# A minibinder against the DUF3224 protein of Terriglobus roseus

A tyrosine among methionines marks the binding site on this DUF3224 domain-containing protein from Terriglobus roseus, a surface of strands bordered by loops and a short helix. Each effect on binding described here comes from computation rather than experiment, as does each structure.

Target sequence: MLLFRMTAFLMLALPIHAFSQSVVSASETAKPGFERTAKMHATGTFQVSVKPAEASEIGKAAGLGRMTIDKVWSGGIEGTSKGEMTTSAVGSAMAYVALETMNVKIDGKSGTFVFSHKATMDSTDPKTGVMDIAVLPNTGTGELKGIEGSLQITIDKSGHSYDFTYTLPAK

Starting binder, 74 residues: MKVEEKIKKLIKEMKKPPELQIFVIEYFNDFNFIADEYPDDEEKREEKKEKKYDDFKEFYKKYKKEKEKEKKKK

Predicted complex (target, then binder):
């Protein structure tokens, strides 16, 4: 059985001669007719305050730390964000997860959305580092409704810089 | 000493405020991609890593000074 490519991706063309021509996505989660903008980039800097906070009793028992974050964004993203982190360090293995609510204007469009963060590294080998910061789907509001994207962060001696790659629903 | 060993030493020798781990992860998460930027130049890759390490130390020093000011403001 060769069912590898029953997809709507590249094959949504409806040829003239078949009602039941099966040029369909293998995934039922594909939504025909849903258009998005080309990938856009917002770049700039942010100032961040990371503050240790007392973990819950369960968090302490599990050996987890808690932190809060506040950011002020400049450049292609303008505004503020607030979030909470859960941290873990077991031997050389370091990790954090976070949820961060953005209240921002991006390229002239205003709204809110949530970034999710997952970041890990083994301190014995920084090449093991992984950082995944992405828009939590379906959290956009206002002019940012339907926003999707991912964030790259770079730090240098002057602070944090970012490149936010994102898309929006087409009008 | 390779930059990776300097980073391990830095983590071991500094008091471990919780935010240090976060900044170490954020600052050095892209070491895997330095090879892609300079595929034919190991000396340049190591120079880039060294600069990144030096810049991190300067960033963290500034960060600590700002935290000290916040404490004194009450």
């Amino acid at each position: 059985m060769l069912l590898f490519r029953m997809t709507a991706f590249l094959m949504l063309a409806l040829p003239i001669h078949a009602f039941s021509q099966s040029v369909v996505s293998a995934s039922e989660t594909a939504k025909p007719g849903f258009e998005r903008t080309a990938k856009m980039h917002a770049t700039g800097t942010f100032q961040v305050s990371v503050k240790p906070a007392e973990a819950s009793e369960i968090g302490k028992a599990a050996g987890l730390g808690r932190m809060t974050i506040d950011k002020v964004w400049s450049g292609g993203i303008e505004g503020t964000s607030k979030g909470e982190m859960t941290t873990s360090a077991v031997g050389s293995a370091m990790a954090y997860v976070a949820l961060e609510t953005m209240n921002v204007k991006i390229d002239g469009k205003s709204g809110t959305f949530v970034f999710s963060h997952k970041a890990t590294m083994d301190s014995t080998d920084p090449k093991t580092g992984v950082m995944d910061i992405a828009v939590l789907p379906n959290t956009g509001t206002g002019e940012l409704k339907g926003i999707e994207g991912s964030l790259q962060i770079t730090i240098d001696k002057s602070g944090h810089s970012y490149d936010f790659t994102y898309t929006l629903p087409a009008k | 000493m390779k930059v990776e060993e300097k980073i391990k030493k830095l983590i071991k020798e500094m008091k471990k405020p919780p935010e240090l781990q976060i900044f170490v992860i954020e600052y050095f998460n892209d070491f895997n991609f330095i090879a892609d930027e300079y595929p034919d130049d190991e000396e340049k890759r190591e120079e880039k890593k060294e600069k990144k390490y030096d810049d991190f130390k300067e960033f963290y020093k500034k960060y600590k000074k700002e935290k000290e000011k916040e404490k004194k403001k009450k």

The binder lays its second helix across the target's strands around Y96, with its first and third helices at the edges. Each trial makes its swaps in the current lead, the best design so far, and is compared with it.

## Trial 1: N to Y at position 29, N to F at position 32, F to P at position 59

In the binder's second helix, N29 rests on target M131 and N32 hydrogen-bonds to the backbone of target K127. Binder F59, in the third helix, has no steady contact.

Carrying these swaps, the binder is predicted to attach less firmly. No reliable pose emerges. The new rings may crowd the site, or proline may disrupt the third helix.

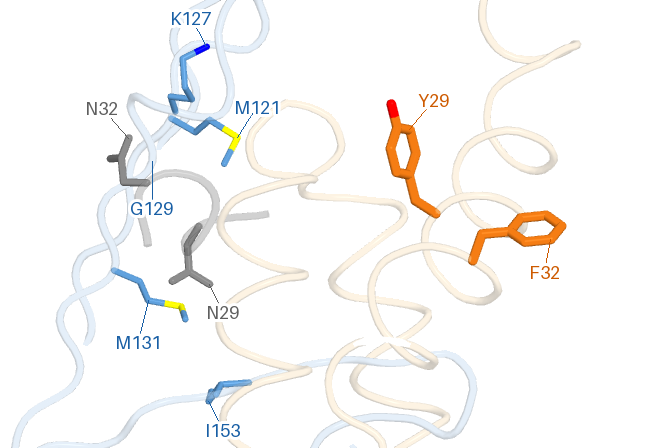
Binder Y29 and F32 overlaid on the earlier pose near target K127 and M131, with old side chains gray, new ones orange and target residues blue. These views use one predicted model apiece and draw its polar contacts as dashes; the text follows the consensus of the predictions, so the two can differ.

## Trial 2: Y to H at position 27, F to M at position 59

Binder Y27, in the second helix, lies against target I155 and D156, while F59 has no regular partner.

With these swaps, predicted binding weakens. The binder's placement is uncertain, possibly because the smaller, more polar histidine covers target I155 poorly.

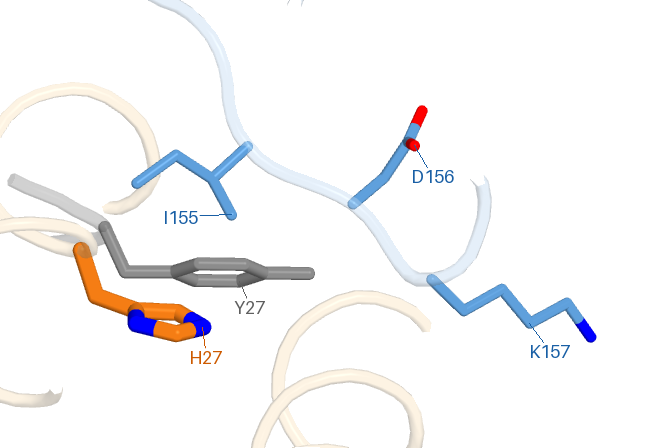
Y to H at position 27, beside target I155, D156 and K157.

## Trial 3: E to H at position 26, K to R at position 62

Binder E26 hydrogen-bonds to target Y96 and H160 and leans on target M131. Binder K62, in the third helix, grazes target K157.

Introduced into the current lead, the pair produces a predicted loss in binding. No dependable pose results. Histidine probably cannot reproduce the carboxylate's hydrogen bonds, though the second swap may contribute.

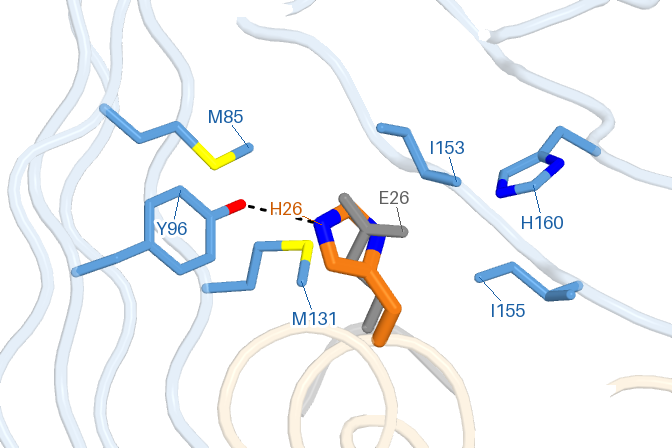
E to H at position 26, among target Y96, M131 and H160.

## Trial 4: I to F at position 7, I to M at position 22, E to F at position 26

Binder I7, in the first helix, touches target P126. Binder I22 nestles against target M67, M85 and Y96, and E26 bonds to target Y96 and H160.

When these swaps enter the current lead, computed binding declines. The pose is unresolved. Phenylalanine cannot replace the glutamate's hydrogen bonds, which makes position 26 a suspect again.

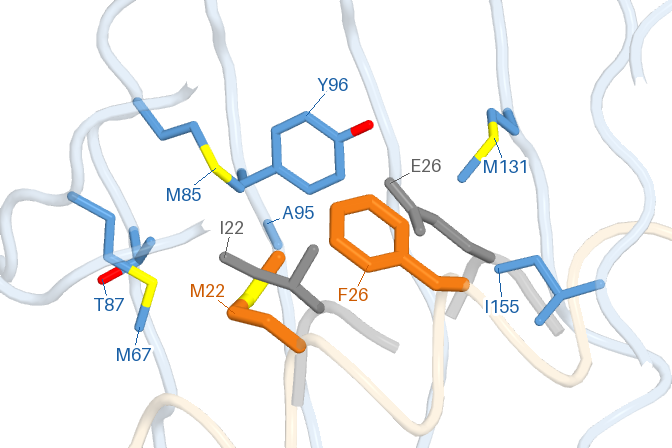
E to F at position 26 and I to M at position 22, near target M85, Y96 and M131.

## Trial 5: E to L at position 19, I to V at position 25

Binder E19 brushes target V50, P52 and M67, while I25 sits on target M94, Y96 and A119.

Following these swaps, the binder is expected to bind more weakly. It finds no convincing placement. Valine is shorter and may underfill this hydrophobic patch.

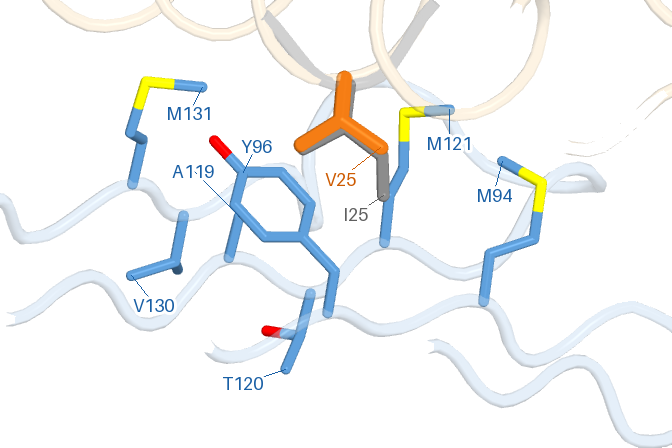
I to V at position 25, facing target M94, Y96 and A119.

## Trial 6: F to K at position 33, D to S at position 55

Binder F33, in the second helix, has no steady contact. Binder D55, in the third, lies against target D156.

The prediction for this pair: probably a better binder. It becomes the current lead. Binder K33 hydrogen-bonds to the backbone of target I153, and S55 to that of target K157. Binder I25 also gains target M121, although N32 loses its bond to target K127. Separating like charges at binder 55 and target D156 plausibly helps, but neither swap is tested alone.

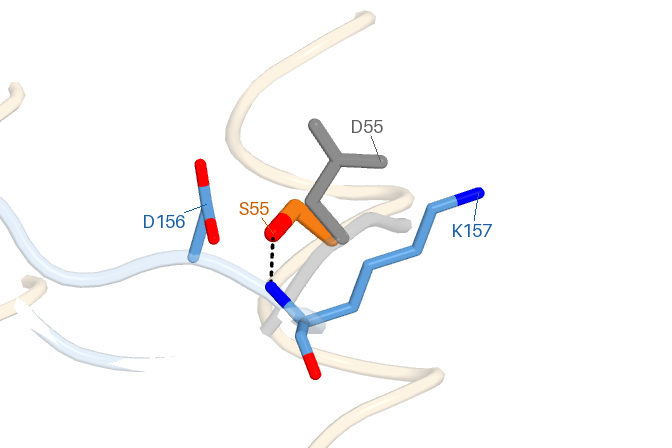
D to S at position 55, beside target D156 and K157.

## Trial 7: F to H at position 23, Y to F at position 27

Binder F23 covers target V48, V50, I155 and H160. Binder Y27 rests on target I155 and hydrogen-bonds to the backbone of target D156.

Carrying both swaps, the binder is expected to hold on less firmly. Both new rings only skim the target, and phenylalanine lacks the hydroxyl that probably made the backbone bond.

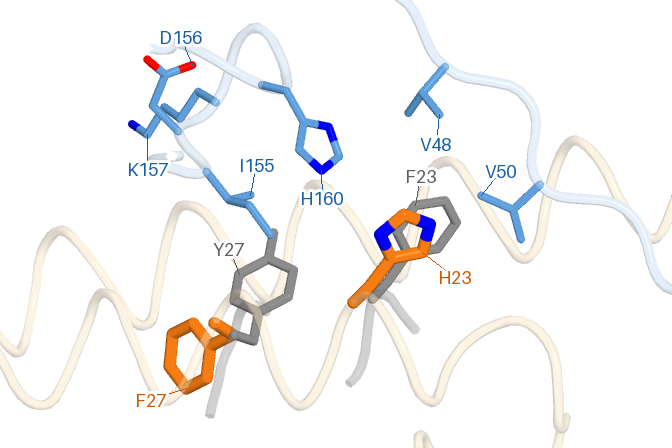
F to H at position 23 and Y to F at position 27, near target V50, I155 and D156.

## Trial 8: F to M at position 28, N to D at position 29

Binder F28 presses on target M121 and P126, and N29 on target M131.

With these swaps, modelled binding weakens sharply. No trustworthy pose remains. Losing the broad ring and placing a charge against methionine could each be costly.

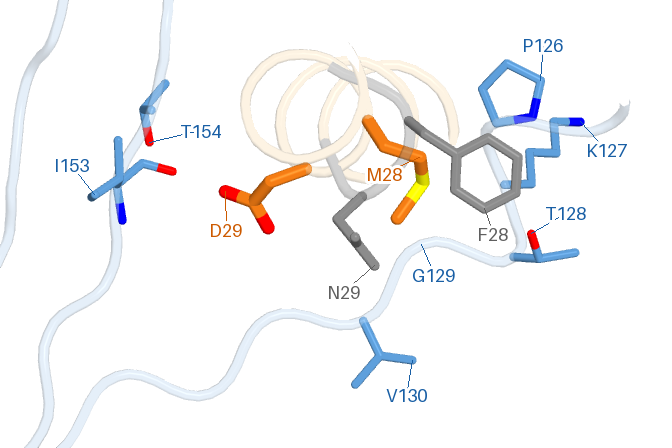
F to M at position 28 and N to D at position 29, near target P126, G129 and V130.

## Trial 9: E to F at position 19, S to T at position 55

Binder E19 touches target P52, and S55 bonds to the backbone of target K157.

Introduced into the current lead, these swaps bring a computed loss in binding. Binder F19 makes only glancing contact. Binder T55 touches target D156 and K157 without the hydrogen bond, perhaps because branching restricts its hydroxyl.

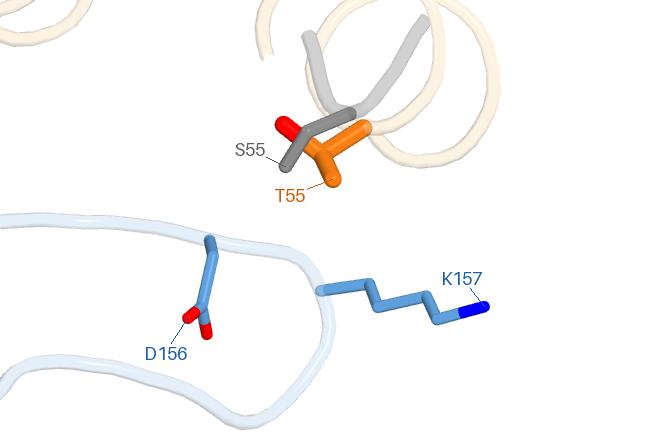
S to T at position 55, next to target D156 and K157.

## Trial 10: F to Y at position 23, N to R at position 32

Binder F23 lies on target V48, V50, I155 and H160, while N32 now bonds to the backbone of target P126.

When this pair is introduced, predicted binding improves, and the variant becomes the current lead. Binder Y23 keeps the ring's contacts except target V48. Binder R32 touches target G129 and bonds to its backbone. Arginine's reach may suit this loop, though the credit cannot be divided.

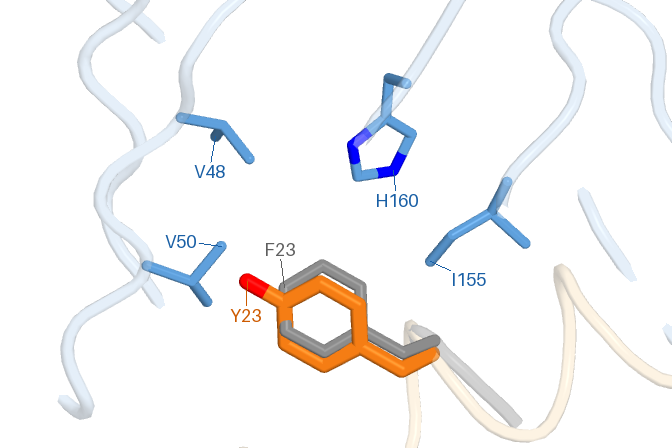
F to Y at position 23, near target V48, V50, I155 and H160.

## Trial 11: K to N at position 15, K to E at position 52

Binder K15, in the first helix, bonds to the backbone of target G91 and touches target M94. Binder K52, in the third, bonds to the backbone of target I155.

Following these swaps, the binder is predicted to bind more weakly. Neither replacement keeps a steady contact. Asparagine is probably too short, and glutamate cannot donate a hydrogen bond to a backbone carbonyl.

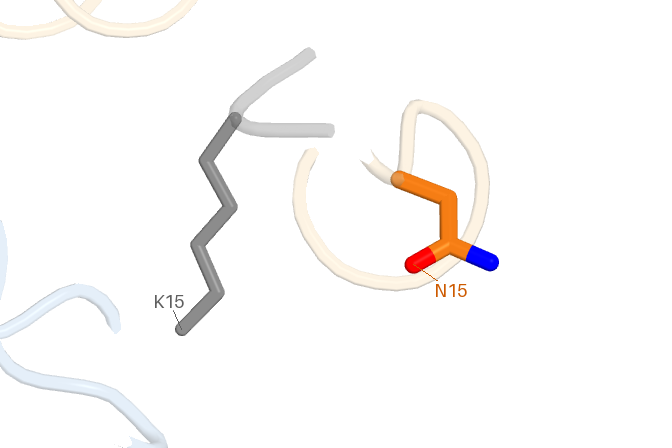
K to N at position 15, with the old binder overlaid on the new pose.

## Trial 12: E to D at position 4, V to I at position 24, I to L at position 25

Binder E4, in the first helix, has no steady contact. Binder V24 touches target M94 and M121, and I25 spans target M94 to Y96 and A119 to M121.

The computed verdict: probably a better binder. This becomes the current lead. Binder D4 reaches target P126, I24 retains target M94, and L25 keeps its predecessor's partners. Binder N29 trades a backbone bond with target T120 for one with target M131. Subtle repacking may explain the gain, but the contacts single out no swap.

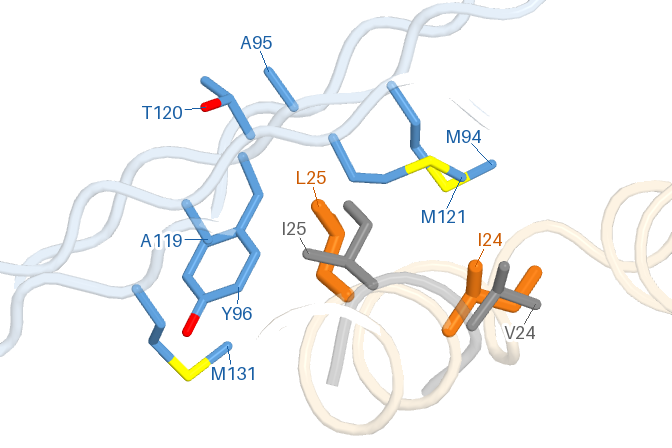
I to L at position 25 and V to I at position 24, against target M94, Y96 and M121.

## Trial 13: K to Q at position 15, S to N at position 55

Binder K15 bonds to the backbone of target G91. Binder S55 touches target D156 and bonds to the backbone of target K157.

Carrying these swaps, the binder is predicted to attach about as firmly, and the current lead stays. Binder Q15 only brushes target G91 and M94, while N55 preserves the backbone bond. The bond from position 15 seems dispensable, which points toward position 52 in trial 11.

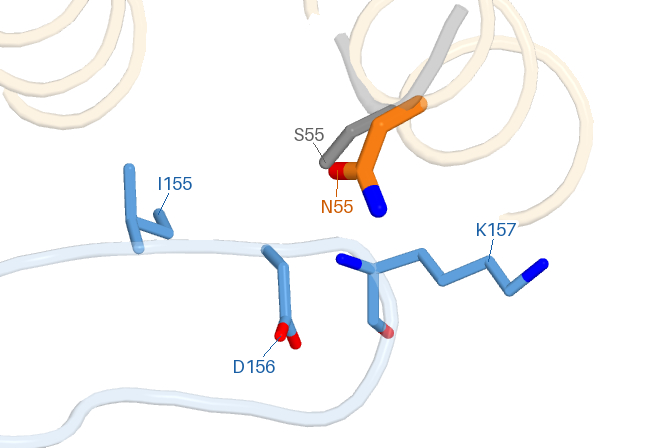
S to N at position 55, near target I155, D156 and K157.

## Trial 14: F to M at position 31, S to N at position 55

Binder F31, in the second helix, rests on target P126, and S55 bonds to the backbone of target K157.

With this pair, expected binding weakens. Binder M31 hardly reaches the proline, and N55 lacks the backbone bond here. Since trial 13 tolerates N55, losing the ring against proline is the likelier cause.

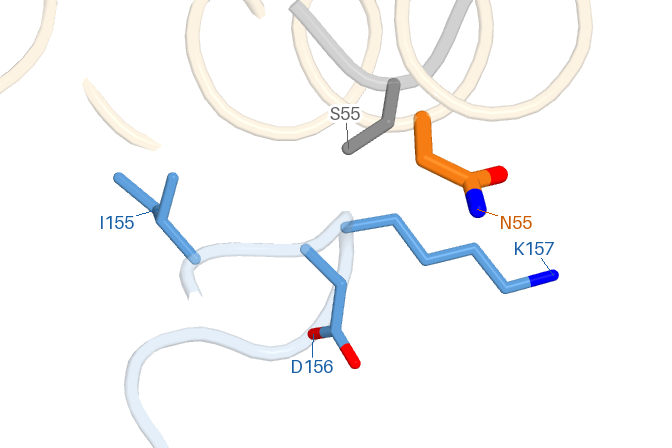
S to N at position 55, alongside target D156 and K157.

## Trial 15: I to P at position 22, Y to F at position 27, R to N at position 32

Binder I22 contacts target V50, M85 and Y96, and Y27 contacts target I155 and D156. Binder R32 bonds to the backbone of target G129.

Introduced into the current lead, these swaps produce a large predicted loss in binding. Binder P22 still meets target M85 and Y96, F27 only grazes target I155, and N32 bonds to the backbone of target P126 instead. Proline may distort the main binding helix, compounding the other changes.

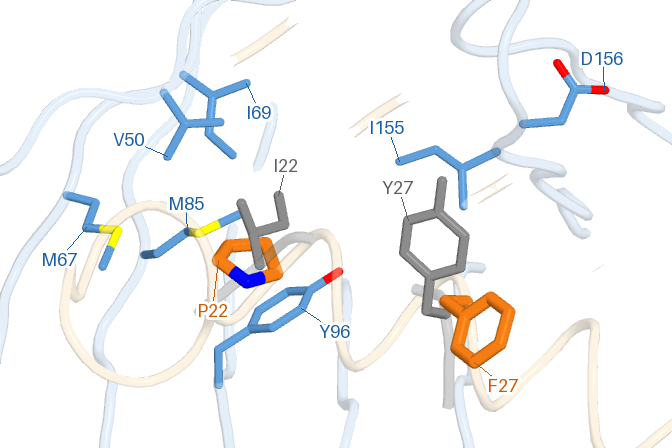
I to P at position 22 and Y to F at position 27, near target M85, Y96 and I155.

## Trial 16: I to N at position 11, I to D at position 22, F to L at position 28

Binder I11, in the first helix, touches target S123. Binder I22 sits on target V50, M85 and Y96, and F28 on target M121, S123 and P126.

When these swaps are made, modelled binding declines steeply. No credible pose appears. Burying aspartate in a hydrophobic patch is probably costly, and position 28 loses its ring, as in trial 8.

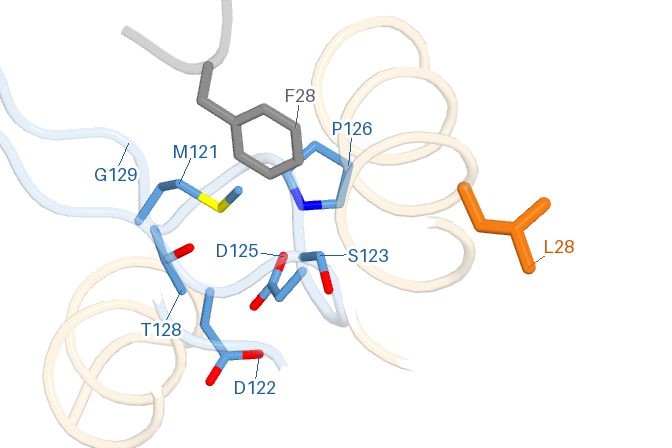
F to L at position 28, overlaid on the earlier pose near target M121, S123 and P126.

## Trial 17: Y to H at position 23, S to N at position 55

Binder Y23 covers target V50, I155 and H160, and S55 bonds to the backbone of target K157.

Following these swaps, the binder is expected to bind about as strongly as before, and the current lead stays. Binder H23 keeps only target I155, and N55 maintains the backbone bond. Histidine seems tolerable here, which shifts suspicion in trial 7 toward position 27.

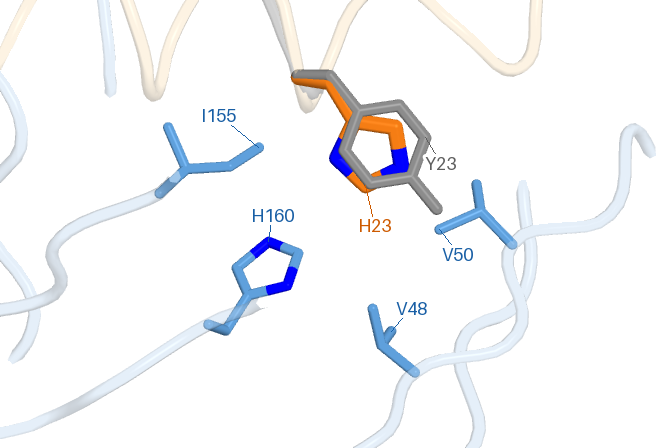
Y to H at position 23, near target V48, V50, I155 and H160.

## The resulting design

The best design comes from trial 12 and also carries the swaps of trials 6 and 10. It is predicted to bind far better than the start, with a confidently modelled interface.

Its sequence: MKVDEKIKKLIKEMKKPPELQIYILEYFNDFRKIADEYPDDEEKREEKKEKKYDSFKEFYKKYKKEKEKEKKKK

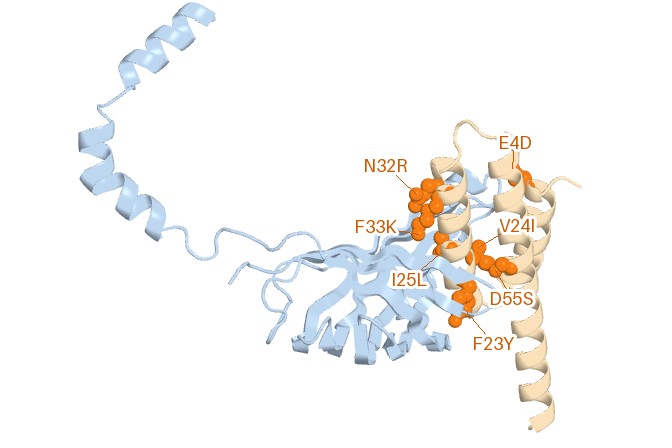
The whole complex, target pale blue and binder pale orange, with side chains that differ from the start as orange spheres.

## What this target wants

The predictions favor an unbroken second helix with isoleucine at binder position 22 and leucine at 25, covering the hydrophobic patch around target Y96. They favor glutamate at 26 facing target H160, tyrosine at 27 on target I155, asparagine at 29 on target M131, and phenylalanines at 28 and 31 on target P126. Position 23 appears to accept several rings.

At the rim, they favor binder side chains that donate hydrogen bonds to the target's backbone: arginine at 32, lysine at 33 and 52, and serine or asparagine at 55. They disfavor helical prolines, a charge at 22, smaller side chains at 25, 27, 28 and 31, and acids at 52 or 55. Because swaps always come in groups, each preference remains an inference.